# Antibody mutations against a MazG domain

The target is the putative catalytic core domain of a MazG NTP pyrophosphohydrolase from an Ignavibacteria bacterium.

Target sequence: MTHPLCEQLIESVEQGLAPIQRAFDAYQNECFIPRPPEFFALELCGEAGELANLEKKRWKGAPPNDAHTADEAADVLIALMNFCNARGIDLAAAVALKLPRIGTTSQALSAPVGAQPPDEVSGSTHTAP

Starting Fv, numbered sequentially along each chain: VH: EVQLVESGGGLVQPGGSLRLSCAASGFSIIYKYMHWVRQAPGKGLEWVASIYPSDGSTSYADSVKGRFTISADTSKNTAYLQMNSLRAEDTAVYYCARLLLSSYDYWGQGTLVTVSS VL: DIQMTQSPSSLSASVGDRVTITCRASQSIGSYLAWYQQKPGKAPKLLIYSASNLESGVPSRFSGSRSGTDFTLTISSLQPEDFATYYCQQYLNGLVTFGQGTKVEIK

Co-folded model of the target and the binder:
Amino acid sequence: MTHPLCEQLIESVEQGLAPIQRAFDAYQNECFIPRPPEFFALELCGEAGELANLEKKRWKGAPPNDAHTADEAADVLIALMNFCNARGIDLAAAVALKLPRIGTTSQALSAPVGAQPPDEVSGSTHTAP
Amino acid sequence: EVQLVESGGGLVQPGGSLRLSCAASGFSIIYKYMHWVRQAPGKGLEWVASIYPSDGSTSYADSVKGRFTISADTSKNTAYLQMNSLRAEDTAVYYCARLLLSSYDYWGQGTLVTVSS
Amino acid sequence: DIQMTQSPSSLSASVGDRVTITCRASQSIGSYLAWYQQKPGKAPKLLIYSASNLESGVPSRFSGSRSGTDFTLTISSLQPEDFATYYCQQYLNGLVTFGQGTKVEIK
Repeated sequence: MTHPLCEQLIESVEQGLAPIQRAFDAYQNECFIPRPPEFFALELCGEAGELANLEKKRWKGAPPNDAHTADEAADVLIALMNFCNARGIDLAAAVALKLPRIGTTSQALSAPVGAQPPDEVSGSTHTAP
Repeated sequence: EVQLVESGGGLVQPGGSLRLSCAASGFSIIYKYMHWVRQAPGKGLEWVASIYPSDGSTSYADSVKGRFTISADTSKNTAYLQMNSLRAEDTAVYYCARLLLSSYDYWGQGTLVTVSS
Repeated sequence: DIQMTQSPSSLSASVGDRVTITCRASQSIGSYLAWYQQKPGKAPKLLIYSASNLESGVPSRFSGSRSGTDFTLTISSLQPEDFATYYCQQYLNGLVTFGQGTKVEIK
């Protein structure tokens, strides 16, 4: 049995995400040259890596940069949308099909409170320059 | 403006061959799934074949496997359906369609193929 | 292969009637379903994509819904221009299946 909140989320995904993906397709087709799906896959990986690096710097004590973090999060979404359109993936339908399957897994709500990442102090000590 | 224009339909004898064309304008086909869907007179819609032109990945309905070949020429922005060993039951209007989010948002006008002696 | 069972095969209704057409998938397809309208001598026209999203330019009297593997196209107030045949279509894993069609006749 699918949780009612999961069913509500599925409905939101179907109604919201599908039209957004269509809008990205129309914009990309009209305003940009065609790009292969691997172009967008590389962009996705790069933007997700930059987002992760911003979080790593925050854990190491760098001052927060909320505007830059928001820009990188937006870039991740844009790259994902363009990849799905280039590869013919209906993302809303894929997420809607996936969500009930995740719901059969016990995922405890853990609320981490401002603690340091636990595995940074005893593992690998390499820091990128 | 997106348009799909089919051509190449006609009258052909059983066992014969025919090649259909689908010329696309208003978008590039190279990174889009392009499909052929047919409709026999007075009957429903039947999917025939699909292609992803960039890598040439194809799929076919069981009813046409081994006889039909879908292809694309990205320099002409055109998809093709080569139909060999034609049978009377292949008589249909053949539509070209673009797939977007698991549905066909644009269709051509259709081209009639009649297989009869 | 996924089978799409569409019902009814035909119906007659009056202008203003509420019309309901059903498709059932033989297995779970999530929201990988579309609805098309086809008028005689014309190519099909997309009405509903991703099970319940109205295509641009389609009148709001058309709607789609899903309950498990059951999908419904509803015309809330039938108009004379809605005389047509309606098809559902699924697309999962590169294979496309259409329902058998429902012919809607206006009295």

All structures and binding outcomes here are computed predictions, untested by experiment.

## The CDR-H2 and CDR-L2 contacts

Round 1. Would you expect VH S28G/Y52G with VL S52L to help the binder engage the target?

Result: No, predicted engagement is about the same. The glycines give up contact with target P34 and a hydrogen bond to the target A86 backbone. The leucine trades hydrogen bonding to target Q15 for packing against E14 and Q15. These effects may cancel or simply be small. The starting design remains the reference, the best so far, on which each round builds.

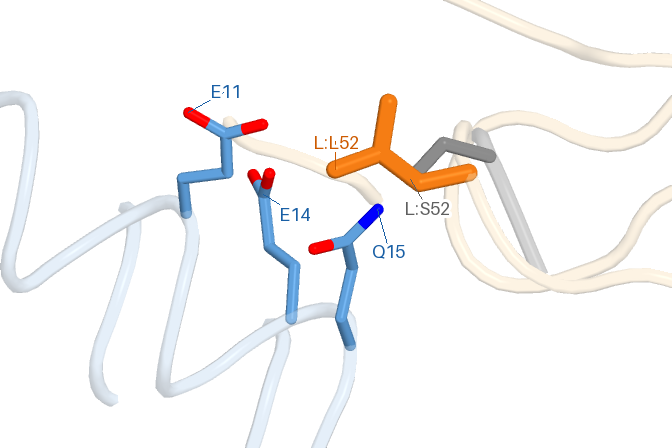
VL S52L near target E11, E14 and Q15, with the old side chain gray, the new one orange and target residues blue. Only one of the repeated predictions is pictured each time, with dashes for its possible hydrogen bonds; the discussion ignores those that don't recur across predictions.

Round 2. Does VH Y52L strengthen or weaken the modelled complex?

Result: It is predicted to weaken it. Leucine cannot reproduce tyrosine's hydrogen bond to target A86, and the variant has no reliable placement. Yet glycine was tolerated here alongside other mutations, so the lost bond is an incomplete explanation.

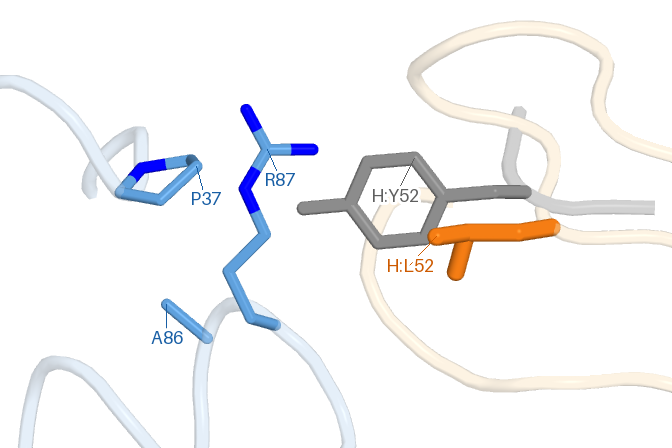
VH Y52L near target P37, A86 and R87.

Round 3. Is the VL S52R variant predicted to bind less well than the reference?

Result: No, better binding is predicted. Serine hydrogen-bonded to target Q15, whereas arginine lies along E14 and Q15 and forms salt bridges with E11 and E14. Its reach and positive charge probably suit this acidic helix face, outweighing a lost hydrogen bond between VH S102 and target D90. This becomes the reference.

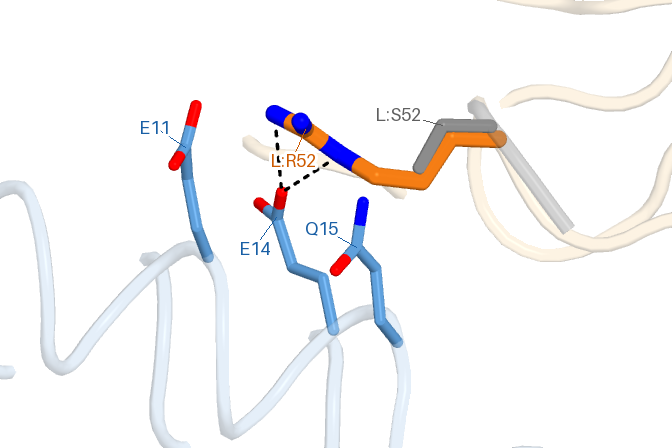
VL S52R near target E11, E14 and Q15.

## CDR-H3 and the neighboring loops

Round 4. What consequence does VH L100Y have for binding?

Result: Predicted binding becomes weaker. Tyrosine keeps leucine's contacts with target R22 and D25 and adds hydrogen bonds to N85 and the Q21 backbone. VH S102 also regains its bond to target D90. However, VH S28, VL Y49 and VL S50 lose their links to target P34, A18 and D90, respectively, suggesting that the larger ring shifts the fit.

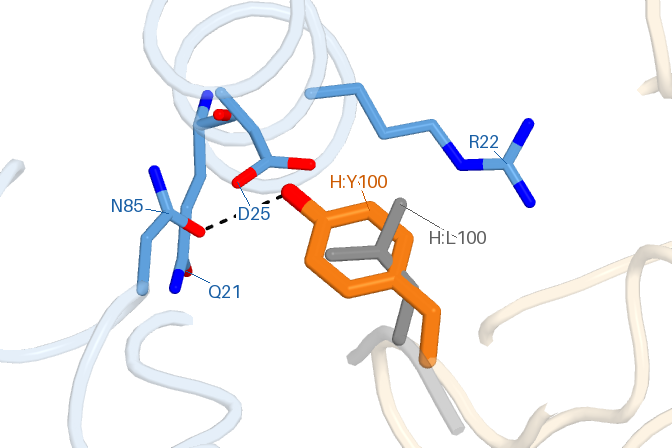
VH L100Y near target Q21, R22, D25 and N85.

Round 5. VH Y31Q with VL S28V/Y32E: good idea or bad idea?

Result: Bad idea; predicted binding drops sharply. In the reference, VH Y31 in CDR-H1 rests on the proline-rich target stretch P34 to P37. In CDR-L1, VL Y32 meets target A93 and VL S28 grazes L97. Removing both rings plausibly costs nonpolar packing, but the variant cannot be placed reliably enough to tell.

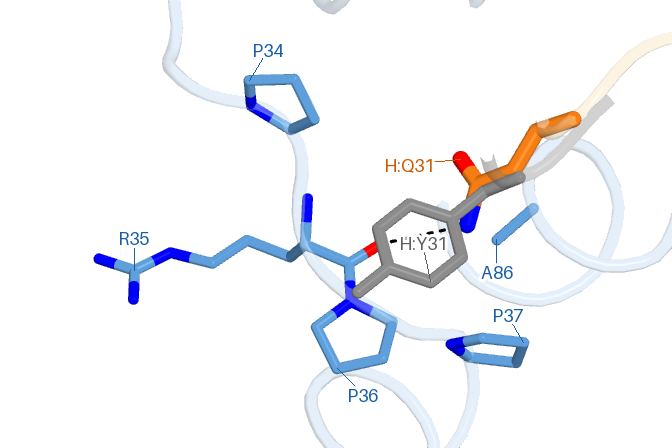
VH Y31Q near target P34 to P37 and A86.

Round 6. Would you expect VH K32R/L101S with VL S50T to help engagement?

Result: Yes, it is predicted to help. Arginine preserves the salt bridge to target D25. Serine gives up leucine's contacts with target A18, Q21 and R22 but keeps D90. Threonine, with its extra methyl, reaches target A18 while still hydrogen-bonding to D90.

Nearby, VH S102 and VL S31 gain hydrogen bonds to target D90 and E14, respectively. A slimmer CDR-H3 may let its neighbors settle, though no mutation can be credited individually. All three enter the reference.

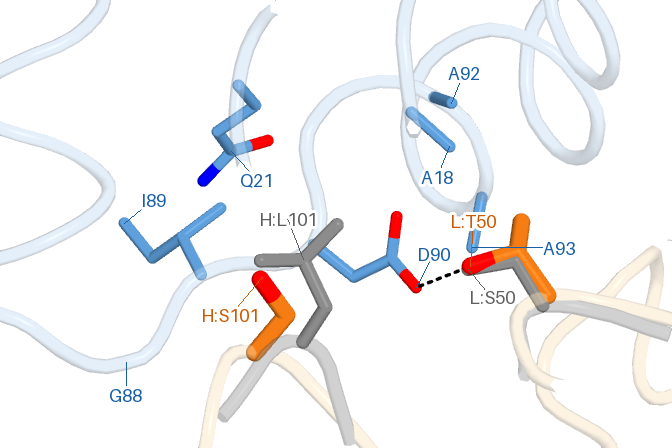
VH L101S and VL S50T near target A18, Q21, D90 and A93.

Round 7. Does VH Y31I/S102H with VL G30R strengthen or weaken the modelled complex?

Result: It weakens the predicted complex greatly. The mutations replace the ring on target P34 to P37, the serine bonded to target D90 and a glycine skimming target L97. Lost packing or crowding could be responsible, but no dependable binding arrangement emerges.

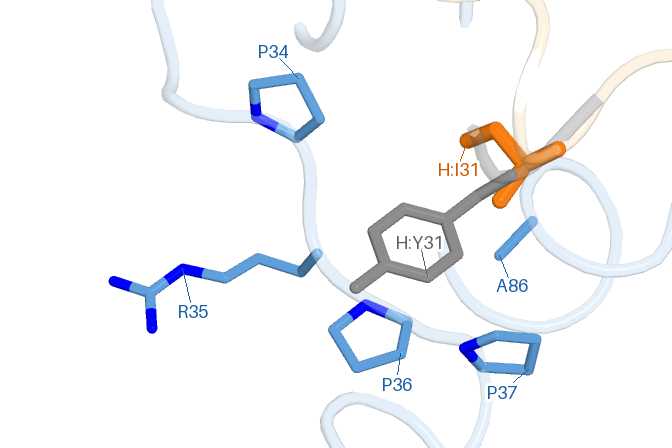
VH Y31I near target P34 to P37 and A86.

## Aromatic and charged positions across both chains

Round 8. Is the variant with VH Y33D/D55A and VL Y32F expected to bind less well than the reference?

Result: Yes, much weaker binding is predicted. Phenylalanine keeps tyrosine's contacts with target A93 and A94 and adds D90. VH position 33 only brushes target R87 before and after, while alanine loses VH D55's faint contact with that arginine. These modest changes do not explain so large a drop.

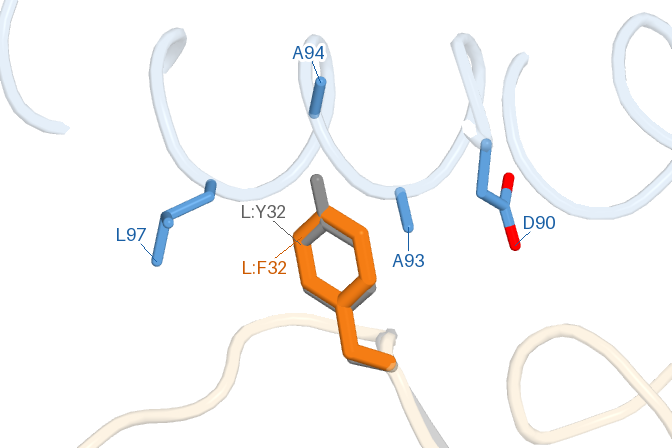
VL Y32F near target D90, A93, A94 and L97.

Round 9. What consequence does VL S31M/Y49D/L92W have for binding?

Result: Predicted binding becomes far weaker. Methionine cannot supply serine's hydroxyl bond to target E14, aspartate removes a framework ring from target A18 and R22, and tryptophan adds bulk where leucine only grazed target L97. The variant's position is too uncertain to single out a cause.

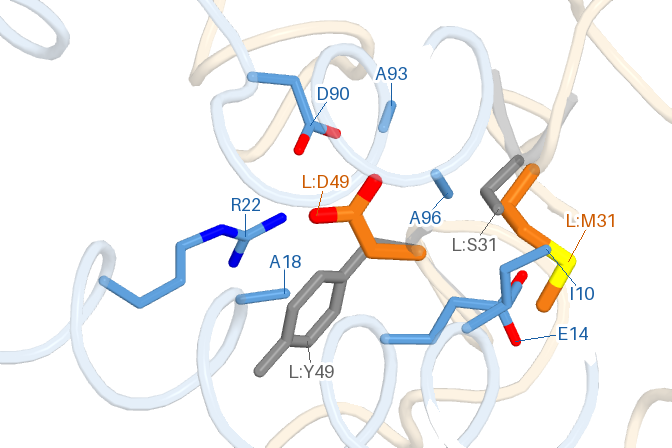
VL S31M/Y49D, overlaid on the reference pose, near target E14, A18, R22 and A93.

Round 10. VH F27W with VL Y32F/Y49W: good idea or bad idea?

Result: Bad idea; predicted binding drops. VL W49 adds target P19 to the A18 and R22 contacts, and VL F32 again adds D90. VH W27 loses a marginal contact with target N29, which VH R32 now hydrogen-bonds. The contacts leave the decline unexplained, and touching more residues evidently guarantees nothing.

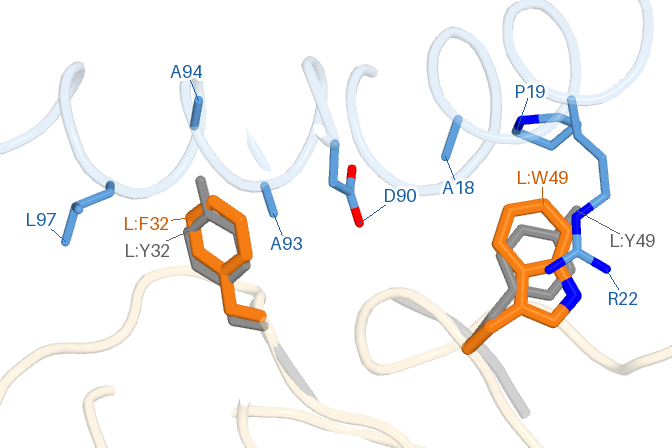
VL Y32F/Y49W near target A18, P19, R22, D90, A93 and A94.

Round 11. Would you expect VH Y52R/L100I with VL Y91F to help engagement?

Result: No, it is predicted to hinder engagement severely. Arginine retains the bond to the target A86 backbone but loses P37 and brings positive charge close to R87. Isoleucine keeps target R22 but loses D25, and the CDR-L3 phenylalanine drops a faint contact with target G88. Repulsion is a plausible contributor, though it is not tested alone.

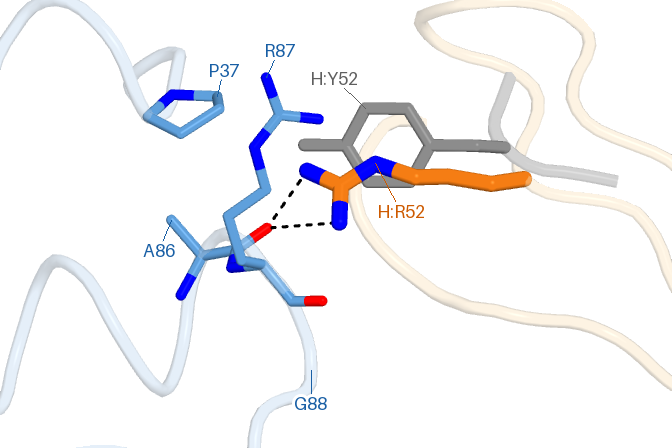
VH Y52R near target P37, A86, R87 and G88.

Round 12. Does VH Y31F/Y52L with VL I29M strengthen or weaken the modelled complex?

Result: It weakens it in the model. Phenylalanine holds target R35 to P37 but loses P34. Leucine gives up target P37 and the A86 bond, only brushing R87, while VL position 29 stays marginal at target L97. Since VH Y52L was unfavorable alone, the phenylalanine need not be at fault.

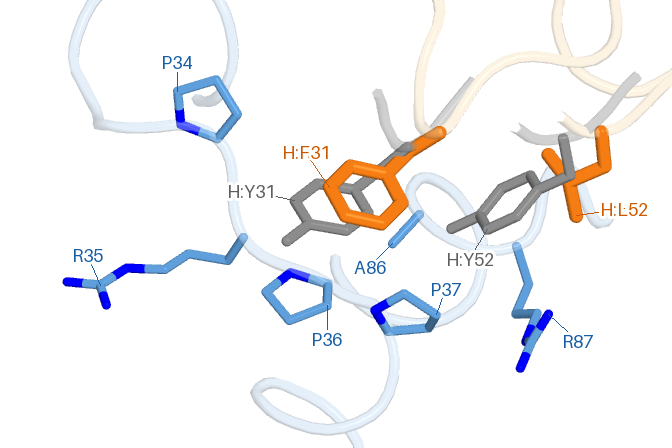
VH Y31F/Y52L near target P34 to P37, A86 and R87.

Round 13. Is the variant with VH D55E/S101Y and VL T50L predicted to bind less well than the reference?

Result: Yes, weaker binding is predicted. The longer glutamate forms a salt bridge with target R87, and tyrosine reaches beyond D90 to Q21, N85 and G88. Leucine, however, exchanges threonine's target A18 contact and D90 hydrogen bond for packing against E14 and A93. VH S102 and VL S31 also lose packing, which suggests crowding around target D90.

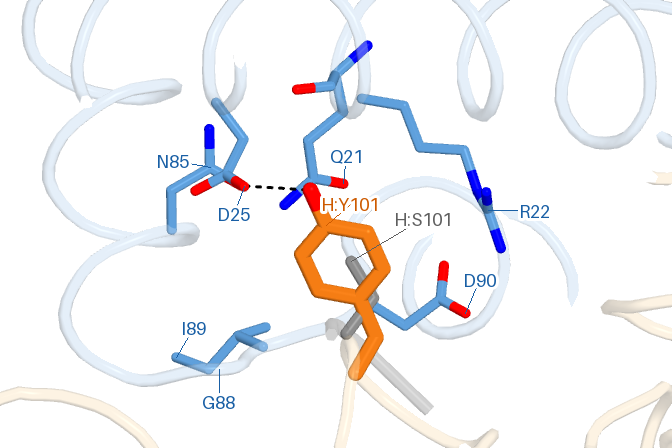
VH S101Y near target Q21, N85, G88 and D90.

## Position 31 in CDR-L1 and CDR-H1

Round 14. What consequence does VL S31G have for binding?

Result: Predicted binding becomes stronger. Serine hydrogen-bonded to target E14 and touched A93, while glycine bonds to E14 through its backbone. VL T50 now meets target A93, and VL R52 adds packing against E11. Removing the side chain probably allows a closer fit. This becomes the reference.

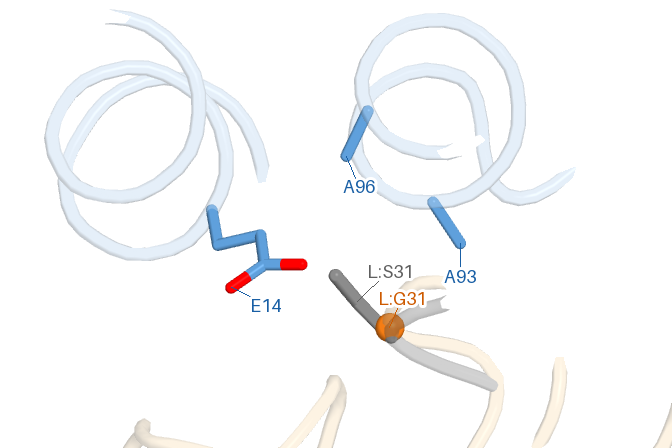
VL S31G near target E14, A93 and A96.

Round 15. VH Y31D: good idea or bad idea?

Result: Bad idea; predicted binding falls steeply. Tyrosine covered target P34 to P37, whereas aspartate only skims N29, P34, N85 and A86. VH L100 also loses target D25. A short, charged side chain seems a poor substitute for a flat ring against prolines.

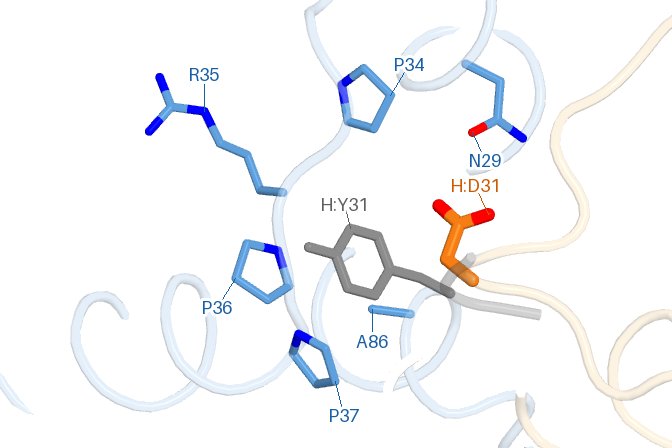
VH Y31D near target N29, P34 to P37 and A86.

Round 16. Would you expect VH Y31E to help engagement?

Result: No, it is predicted to hinder engagement greatly. Glutamate retains target R35 and P36 but loses P34 and P37. VH L100 again loses target D25, and VH S103 loses its hydrogen bond to R22. Extra length apparently cannot replace the aromatic surface.

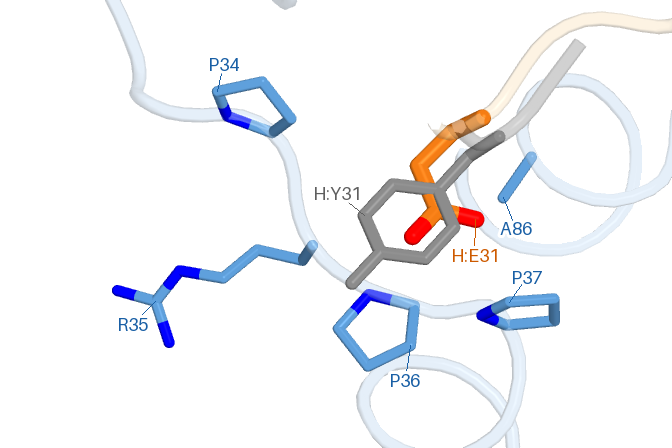
VH Y31E near target P34 to P37 and A86.

## The whole interface

The best design comes from round 14 and carries VH K32R/L101S and VL S31G/S50T/S52R. Its predicted binding is far better than the starting design's, with moderate confidence in the modelled interface.

Final sequence: VH: EVQLVESGGGLVQPGGSLRLSCAASGFSIIYRYMHWVRQAPGKGLEWVASIYPSDGSTSYADSVKGRFTISADTSKNTAYLQMNSLRAEDTAVYYCARLLSSSYDYWGQGTLVTVSS VL: DIQMTQSPSSLSASVGDRVTITCRASQSIGGYLAWYQQKPGKAPKLLIYTARNLESGVPSRFSGSRSGTDFTLTISSLQPEDFATYYCQQYLNGLVTFGQGTKVEIK

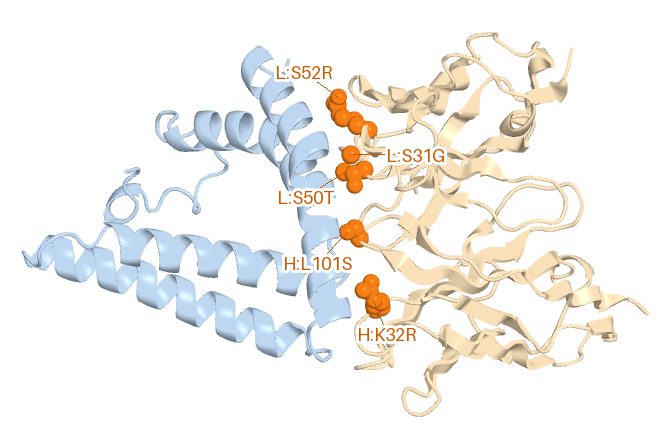
The final complex, with the target pale blue, the binder pale orange and side chains that differ from the start as orange spheres.

## What the predictions favor

At the target's acidic E11 and E14, the predictions favor arginine at VL 52 and glycine at VL 31, each supported by a single mutation. VL R66 also pairs with E14.

Around target D90, they favor small hydroxyl-bearing residues: VH S101, VH S102 and VL T50, though the evidence comes from combined mutations. At target R22 and D25, the favored design uses VH L100 for packing, with VL E55 and VH R32 supplying opposite charges.

Tyrosines cover the remaining patches: VH Y31 on target P34 to P37, VH Y52 at A86, VL Y32 on A93 and A94, and VL Y49 on A18 and R22. The case for VH Y31 is the clearest.

The predictions argue against acids at VH 31, leucine at VH 52 and tyrosine at VH 100. More tentatively, they discourage positive charge beside target R87 and extra bulk around D90, even when a larger side chain makes new contacts of its own.